Target, the C-terminal domain of a bacterial primosomal protein N: MLAKGHHFPNVTLVGILDIDHGLFSYDFRASEKMAQMIVQVAGRAGREEKLGRVLLQTHHPEHPLLNSLIHQGYGTFAREALLERSAAQLPPITHQALMRCEATSQSSPAQFLKLVAALAEELAIKKVEVLGPVPAPMERRAGRYRYQLLLQSHEREPLHTLLDQLIPEITKLRESRQVRWSLDVDPVDLY

Starting binder: NNYEPEIVLLTPEDDKSAGSVEIKIRKVIEEAREVLRRDGLEILSIEQYREGGNPVLLFQSKPAV

This is the structural model for those sequences.
């Protein structure tokens, strides 16, 4: 029995499941928190075993955060994540627009927002980031599927220039009739 | 010289049940078993917890018999 007197092998492999929500964070601190979590959890792997490995489960292997981890290596990634934590005392000014979308079909909201994201990228307004689409919480109504797309910029004018050009194109999409969508400029929360 | 863990990205196949936590966990365990098997190891224990809202699996291993 004696758990005190027994030593188990160190952790040799760590798996982090379903990181997509953290990868497409609408909160600046949440993105930093995901990076710090990866650093913290990955640090548990391979200390006394030669096969230190970290499995990250994602549908978005090309995400910039993951590219940074893989191409810069864990050591550089960890140092940057720790520095970002220290620098986050002064929140950056981020102007946001959140598009919400729902339907009774699971595929229609996701398809619609993918088309919206493609339109936004075609407009190529500099300094605007397009994040998502990602699922939203499904607890409000049974049988409705909700997705979100976030547009953000450190500058107000590029964001609003994009929105002014994007909204007319959205209303022309046939897919906009298959969903209920809304746009929340400068949202108070990202529900 | 410095510790540099190997990073492996798992992109699960899309299917209609891919949203189930149990299925996501099983797929990670299956991949972990394969990764360890290639190095002559097998799973000794699995510890599960949540970090920042994400399920995390910690694997201890032993030499394969």
């Amino acid at each position: 029995m004696l758990a005190k007197g027994h030593h188990f092998p160190n952790v040799t492999l760590v798996g982090i499941l379903d990181i997509d929500h953290g990868l497409f964070s609408y909160d600046f601190r949440a993105s930093e928190k995901m990076a710090q979590m990866i650093v913290q959890v990955a640090g548990r792997a391979g200390r006394e075993e030669k096969l230190g490995r970290v499995l990250l489960q994602t549908h978005h292997p090309e995400h910039p955060l993951l590219n940074s981890l893989i191409h810069q290596g864990y050591g550089t990634f960890a140092r940057e994540a720790l520095l970002e934590r220290s620098a986050a005392q002064l929140p950056p000014i981020t102007h946001q627009a959140l598009m919400r979308c729902e339907a009774t079909s699971q595929s229609s909201p996701a398809q619609f927002l993918k088309l919206v994201a493609a339109l936004a990228e075609e407009l190529a307004i500099k300094k605007v980031e397009v994040l998502g689409p990602v699922p939203a919480p499904m607890e409000r109504r049974a049988g409705r599927y909700r997705y979100q797309l976030l547009l953000q910029s450190h500058e107000r004018e590029p964001l609003h220039t994009l929105l002014d050009q994007l909204i007319p194109e959205i209303t022309k999409l046939r897919e906009s009739r298959q969903v209920r969508w809304s746009l929340d400029v400068d949202p108070v929360d990202l529900y | 010289n410095n510790y540099e863990p190997e990073i492996v990205l798992l992109t699960p196949e899309d299917d209609k049940s891919a949203g189930s936590v149990e299925i996501k966990i099983r797929k990670v365990i299956e991949e972990a078993r394969e990764v360890l098997r290639r190095d002559g190891l097998e799973i000794l224990s699995i510890e599960q917890y949540r970090e920042g809202g994400n399920p995390v699996l910690l694997f201890q291993s032993k030499p394969a018999v």

The site centres on the target's strands T12–L17 and G52–T58. The binder pairs its third strand with the former and its first strand with the latter, while its second helix covers target L13 and L17. Structures, and every gain or loss in binding, are computed rather than measured. Each variant is built on the best design so far, called the reference, and all replacements are in the binder.

## Variant 1

I7->L and L9->P alter the first strand, and P55->I the third. I7 touches target V54, L69 and I70; L9 touches target L56, P61 and I70; P55 pairs with target L17.

The variant scores above the start and becomes the reference. In a shifted pose, L7 meets target L56, P61, L66 and I70, largely taking over the hydrophobic patch that P9 vacates. I55 keeps the pairing. Better packing may contribute, but no replacement is isolated.

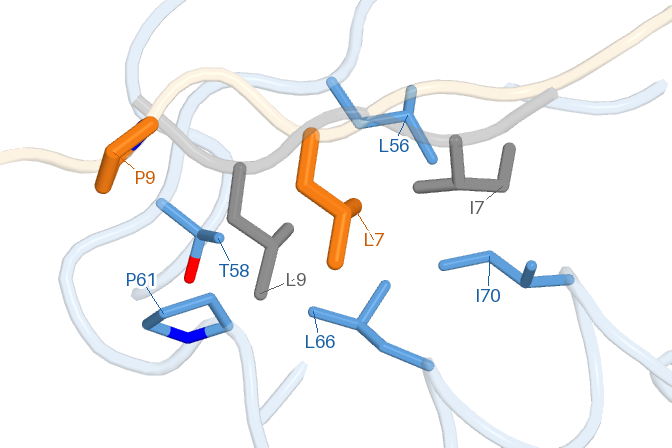
I7->L and L9->P near target L56, P61, L66 and I70, with old side chains gray, new ones orange and target residues blue. These views use one predicted model apiece and draw its polar contacts as dashes; the text follows the consensus of the predictions, so the two can differ.

## Variant 2

E4->Q removes a salt bridge to target R53. V56->F enlarges a third-strand residue that grazes target I16 and V41, and F59->L shrinks one resting on target L13.

The variant scores level with the reference. Q4 loses its backbone pairing too, F56 reaches target L2, I16 and M37, and L59 preserves the old contacts. Gains and losses may cancel.

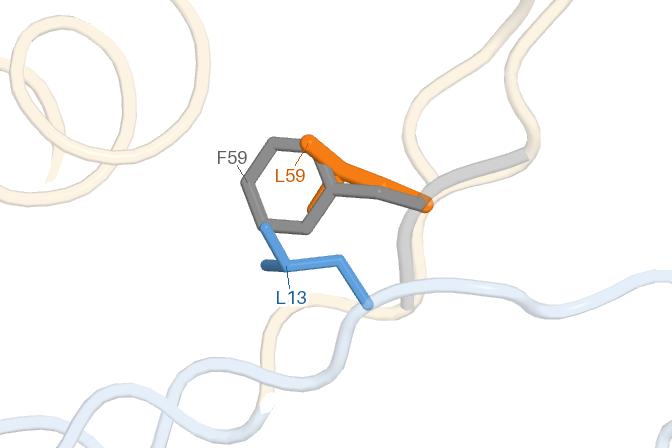
F59->L beside target L13.

## Variant 3

Y49->E changes a second-strand residue with no lasting target contact. L57->I changes one that pairs with target G15 and leans on L17.

This pair scores below the reference. I57 keeps both contacts and E49 makes none, but binder E4 loses its backbone pairing. Local contacts do not explain the drop.

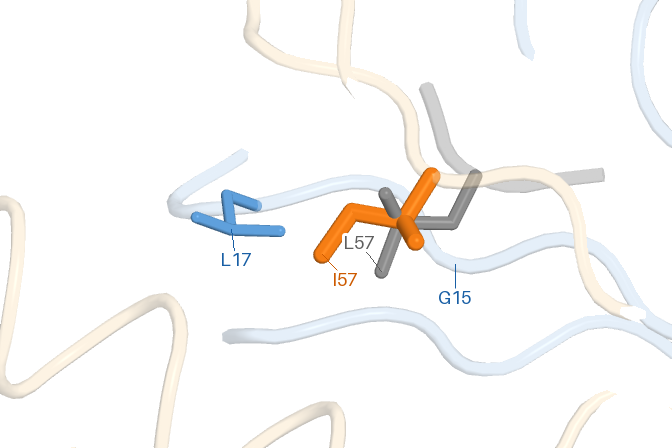
L57->I beside target G15 and L17.

## Variant 4

P5->A trims a contact with target I70. In the second helix, V28->H replaces a residue against target L17 and Q57, and A32->K one against target L13.

The result falls far below the reference. The binder sits differently, and none of the new residues holds the target. Larger polar groups probably suit the helix's hydrophobic face poorly.

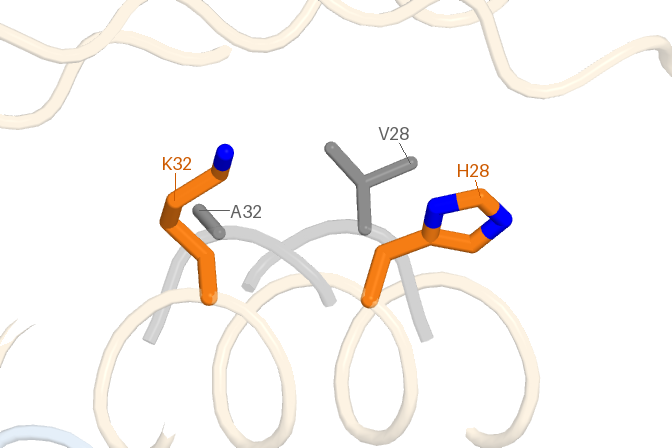
V28->H and A32->K, with no target residue close enough to draw.

## Variant 5

P5->T changes the residue on target I70. N54->V removes third-strand hydrogen bonds to the backbone of target L17 and D18, at a position also touching M34 and M37.

Scoring above the reference, this variant takes its place. T5 contacts target V54, L56 and I70, whereas binder V54 only brushes its neighbours. Both new residues are beta-branched and favor strands, which may help.

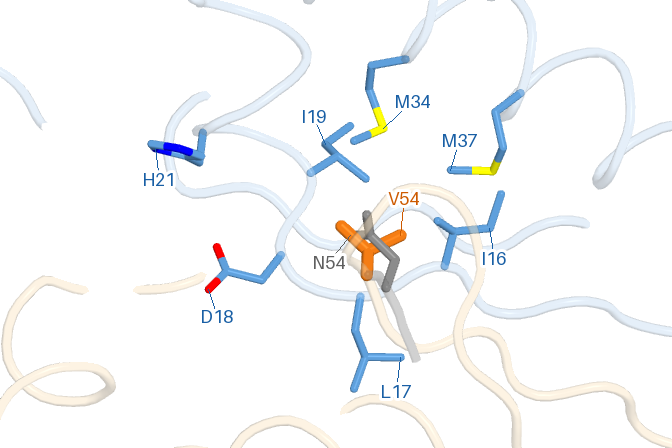
N54->V among target I16, L17, D18, M34 and M37.

## Variant 6

V54->I extends that lightly engaged binder residue. F59->P replaces a residue whose backbone pairs with target T12 and L13.

The variant scores far below the reference. I54 reaches target M37, but P59 loses the pairing. Proline has no amide hydrogen to donate and is the likelier cause, since leucine preserves these bonds in variant 2.

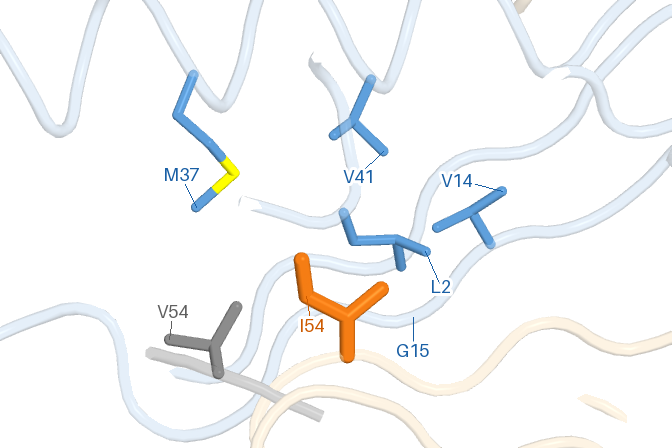
V54->I near target M37 and V41.

## Variant 7

L10->N changes a loop residue touching target D18 and Q57–H59. K27->Y changes a helix residue that skims target Q57.

Nothing separates this variant from the reference. Neither new residue keeps a stable contact, while binder V54 gains target I16 and I19. The loop contacts appear dispensable or compensated.

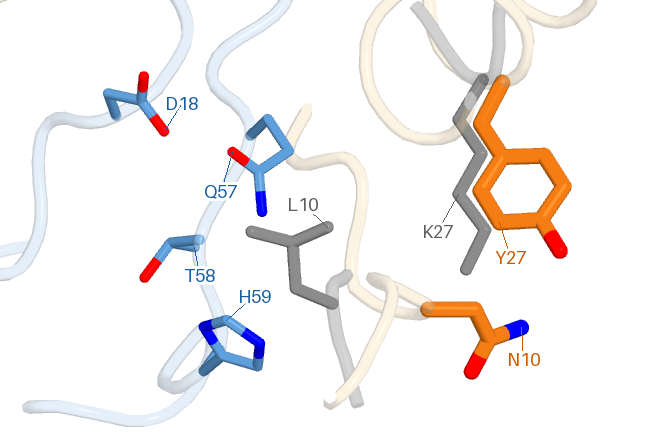
L10->N and K27->Y near target D18, Q57, T58 and H59.

## Variant 8

K24->R changes the helix residue salt-bridged to target D18. L58->M changes the third-strand residue against target F8, V11 and V14.

The two designs score alike, and the reference stays. R24 retains the bridge, and M58 keeps the hydrophobic contacts while adding target R44. Conserving charge and hydrophobicity seems sufficient.

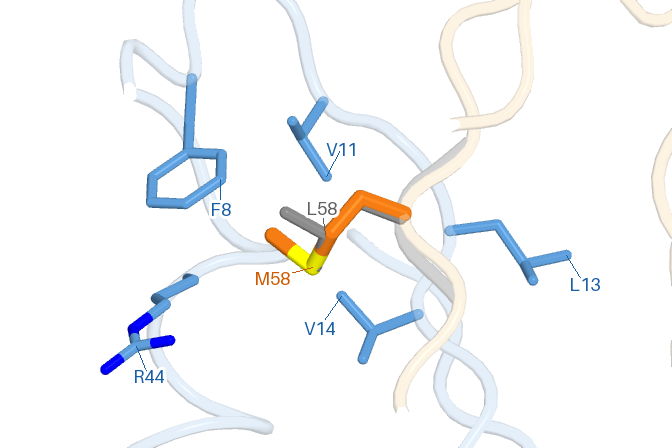
L58->M among target F8, V11, V14 and R44.

## Variant 9

L7->Q puts an amide on the patch of target L56, P61, L66 and I70. V56->P changes a residue touching target V41.

Together they score below the reference. Q7 hydrogen-bonds to the backbone of target P61 but loses L56 and L66; P56 still touches target V41. Lost hydrophobic packing or proline's strain on the strand could be responsible.

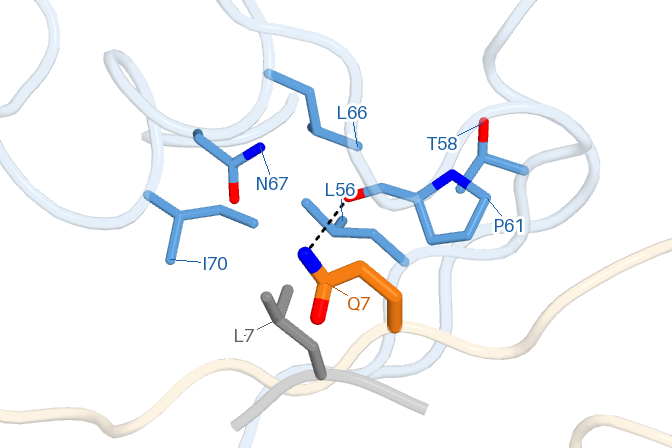
L7->Q near target L56, P61, L66 and I70.

## Variant 10

G52->Q adds a side chain to a loop barely reaching target M34. Q60->E adds charge beside target N10.

This variant scores above the reference and is carried forward. Q52 hydrogen-bonds to the backbone of target K33 and M34 and lies against K33 and M37, while E60 stays on target N10. Binder N2 gains bonds to the backbone of target E48 and K50. The new hold on the target helix is a plausible, though not isolated, cause.

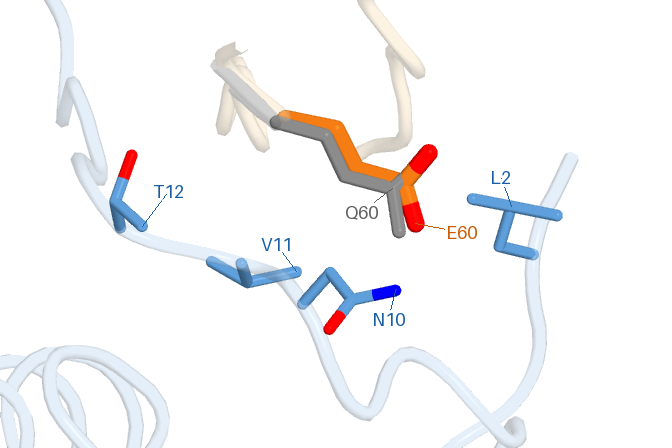
Q60->E near target N10, V11 and T12.

## Variant 11

E4->Q again removes the bridge to target R53, and L7->K puts a charge on the patch around target L56 and I70.

The variant lands far below the reference. The pose changes and both residues disengage. Since variant 2 tolerates Q4, lysine on a hydrophobic surface is the stronger suspect.

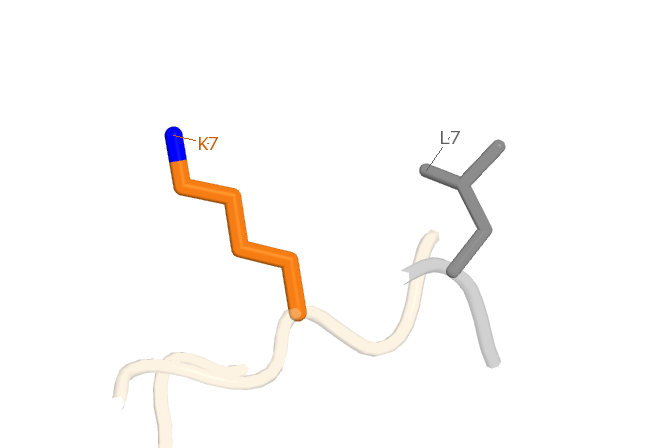
L7->K, with no target residue close enough to draw.

## Variant 12

E6->L replaces another first-strand partner of target R53. P9->E changes a residue in faint contact with target T58 and P61.

The outcome is below the reference. L6 retains backbone pairing and meets target L55, and E9 rests on target P61. Losing the salt bridge may matter, as may the loss of binder N2's bonds to target E48 and K50.

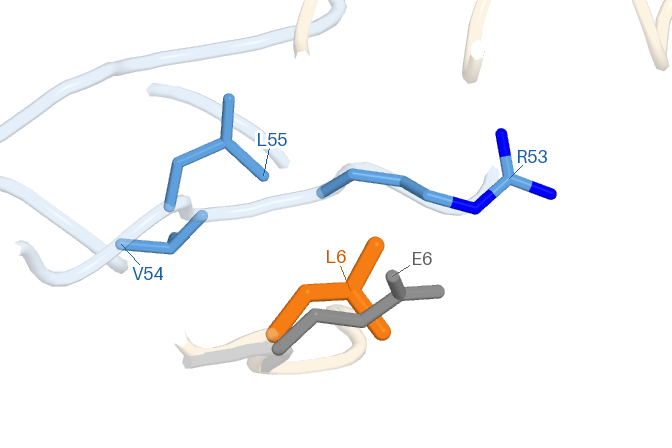
E6->L beside target R53, V54 and L55.

## Variant 13

T5->M lengthens the residue on target V54, L56 and I70. K24->S removes the bridge to target D18, and L36->V shortens a helix contact with target L13.

The combination scores far below the reference. M5 gains target I38 but loses L56, while S24 and V36 hardly reach the target. A loosened helix is a reasonable explanation.

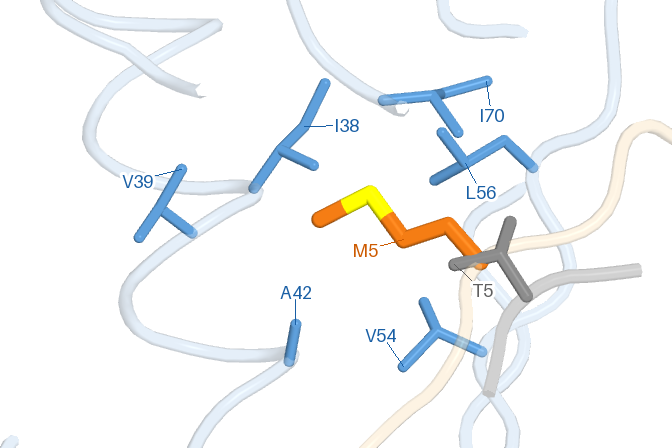
T5->M among target I38, V54, L56 and I70.

## Variant 14

N2->E changes the residue bonded to the backbone of target E48, K50 and G52. A32->M enlarges a helix residue facing target L13.

The variant scores far below the reference, with no reliable placement and thus no contacts to interpret. Methionine may crowd the helix, or glutamate may be repelled by target E48.

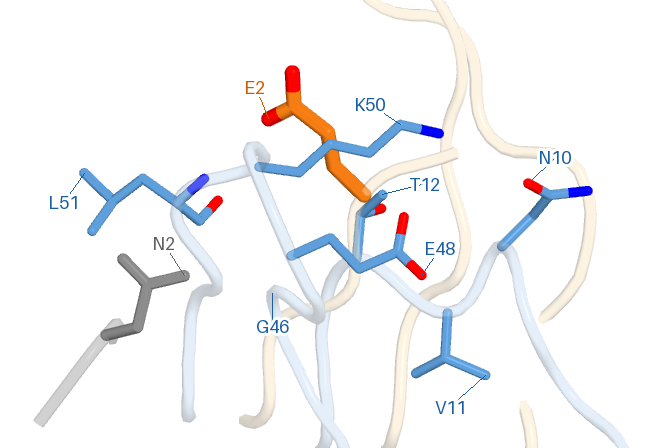
N2->E near target E48, K50 and L51.

## Variant 15

V8->M changes a first-strand residue touching target L55 and Q57. E47->R reverses a second-strand charge beside target F8.

It scores on a par with the reference. M8 keeps target L55 and its backbone pairing, and R47 loses contact. Binder E6's salt bridge also disappears, so that bridge alone is unlikely to explain variant 12.

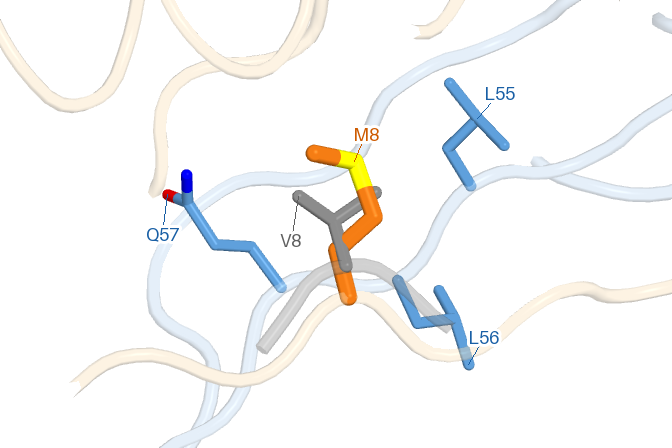
V8->M beside target L55, L56 and Q57.

## Variant 16

L36->R introduces charge against target L13. Q48->A trims a second-strand residue without persistent target contacts.

Far below the reference, this variant has no dependable pose. Arginine probably fits poorly against hydrophobic target L13 and near positive R53, though A48 may contribute.

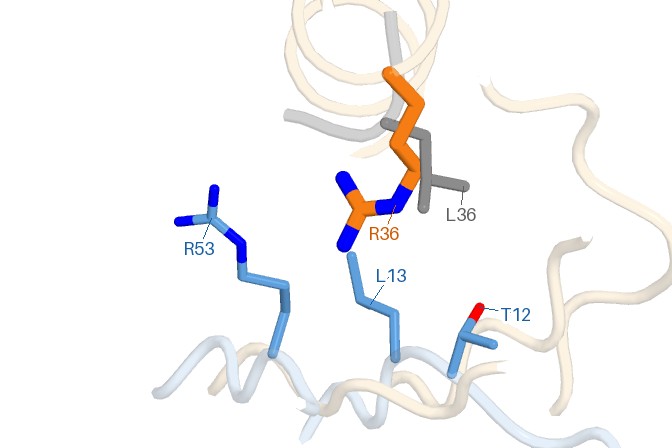
L36->R near target T12, L13 and R53.

## Variant 17

T5->I changes the residue on target V54, L56 and I70. E30->D shortens a helix residue that makes no regular target contact, and L58->E puts a charge against target F8, V11 and V14.

These score below the reference. I5 keeps its partners and D30 has none. E58 trades hydrophobic contacts for a salt bridge to target R44, probably a poor exchange given that methionine is tolerated.

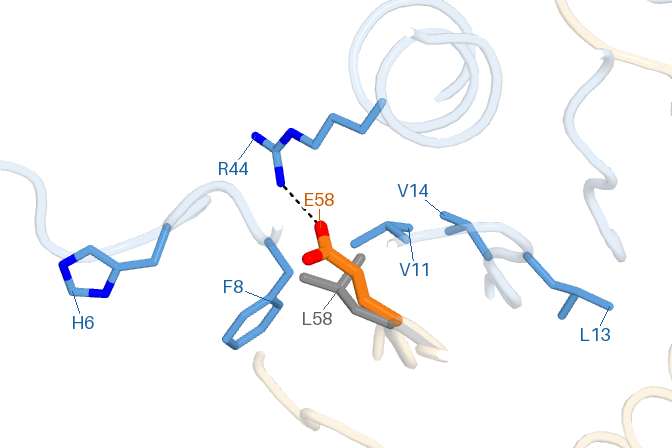
L58->E near target F8, V11, V14 and R44.

## Variant 18

V21->E in the second helix and Q48->I in the second strand both change residues without sustained target contacts.

The variant scores below the reference. Neither new residue engages the target, so direct contacts offer no explanation; an effect on the binder's own fold is possible.

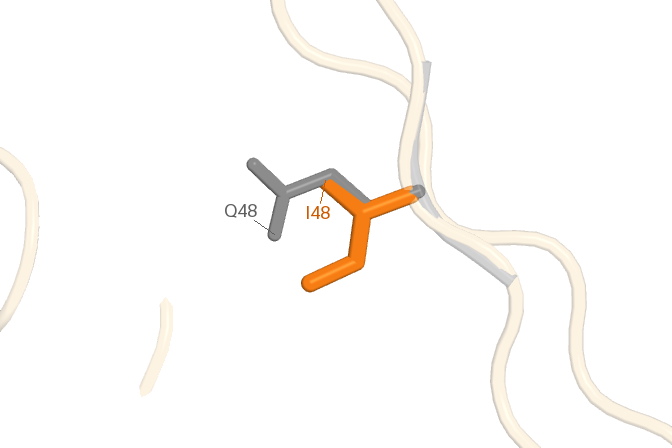
Q48->I, with no target residue close enough to draw.

## What the predictions favor

Variant 10 is the best overall and scores far above the start, with a confidently predicted interface. It carries P5->T, I7->L, L9->P, G52->Q, N54->V, P55->I and Q60->E.

Final binder: NNYETELVPLTPEDDKSAGSVEIKIRKVIEEAREVLRRDGLEILSIEQYREQGVIVLLFESKPAV

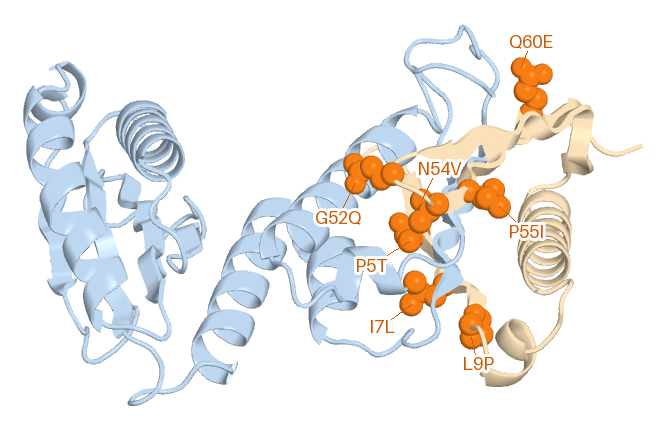
The final complex, with the target pale blue, the binder pale orange and side chains that differ from the start as orange spheres.

The predictions favor backbone pairing along both target strands, through binder positions 4, 6 and 8 on one side and 55, 57 and 59 on the other. Hydrophobic side chains suit binder position 7, on target L56, L66 and I70, and position 58, on target F8, V11 and V14. The binder helix does best with compact, nonpolar V28, A32 and L36 over target L13 and L17.

The favored design also has threonine at 5, glutamine at 52 against the target helix, a positive residue at 24 facing target D18, and acidic residues around target R53. Although replacements are tested only in combination, the predictions argue against charge or polarity on the hydrophobic patches, bulk at binder position 32, and proline at 56 or 59 in the third strand.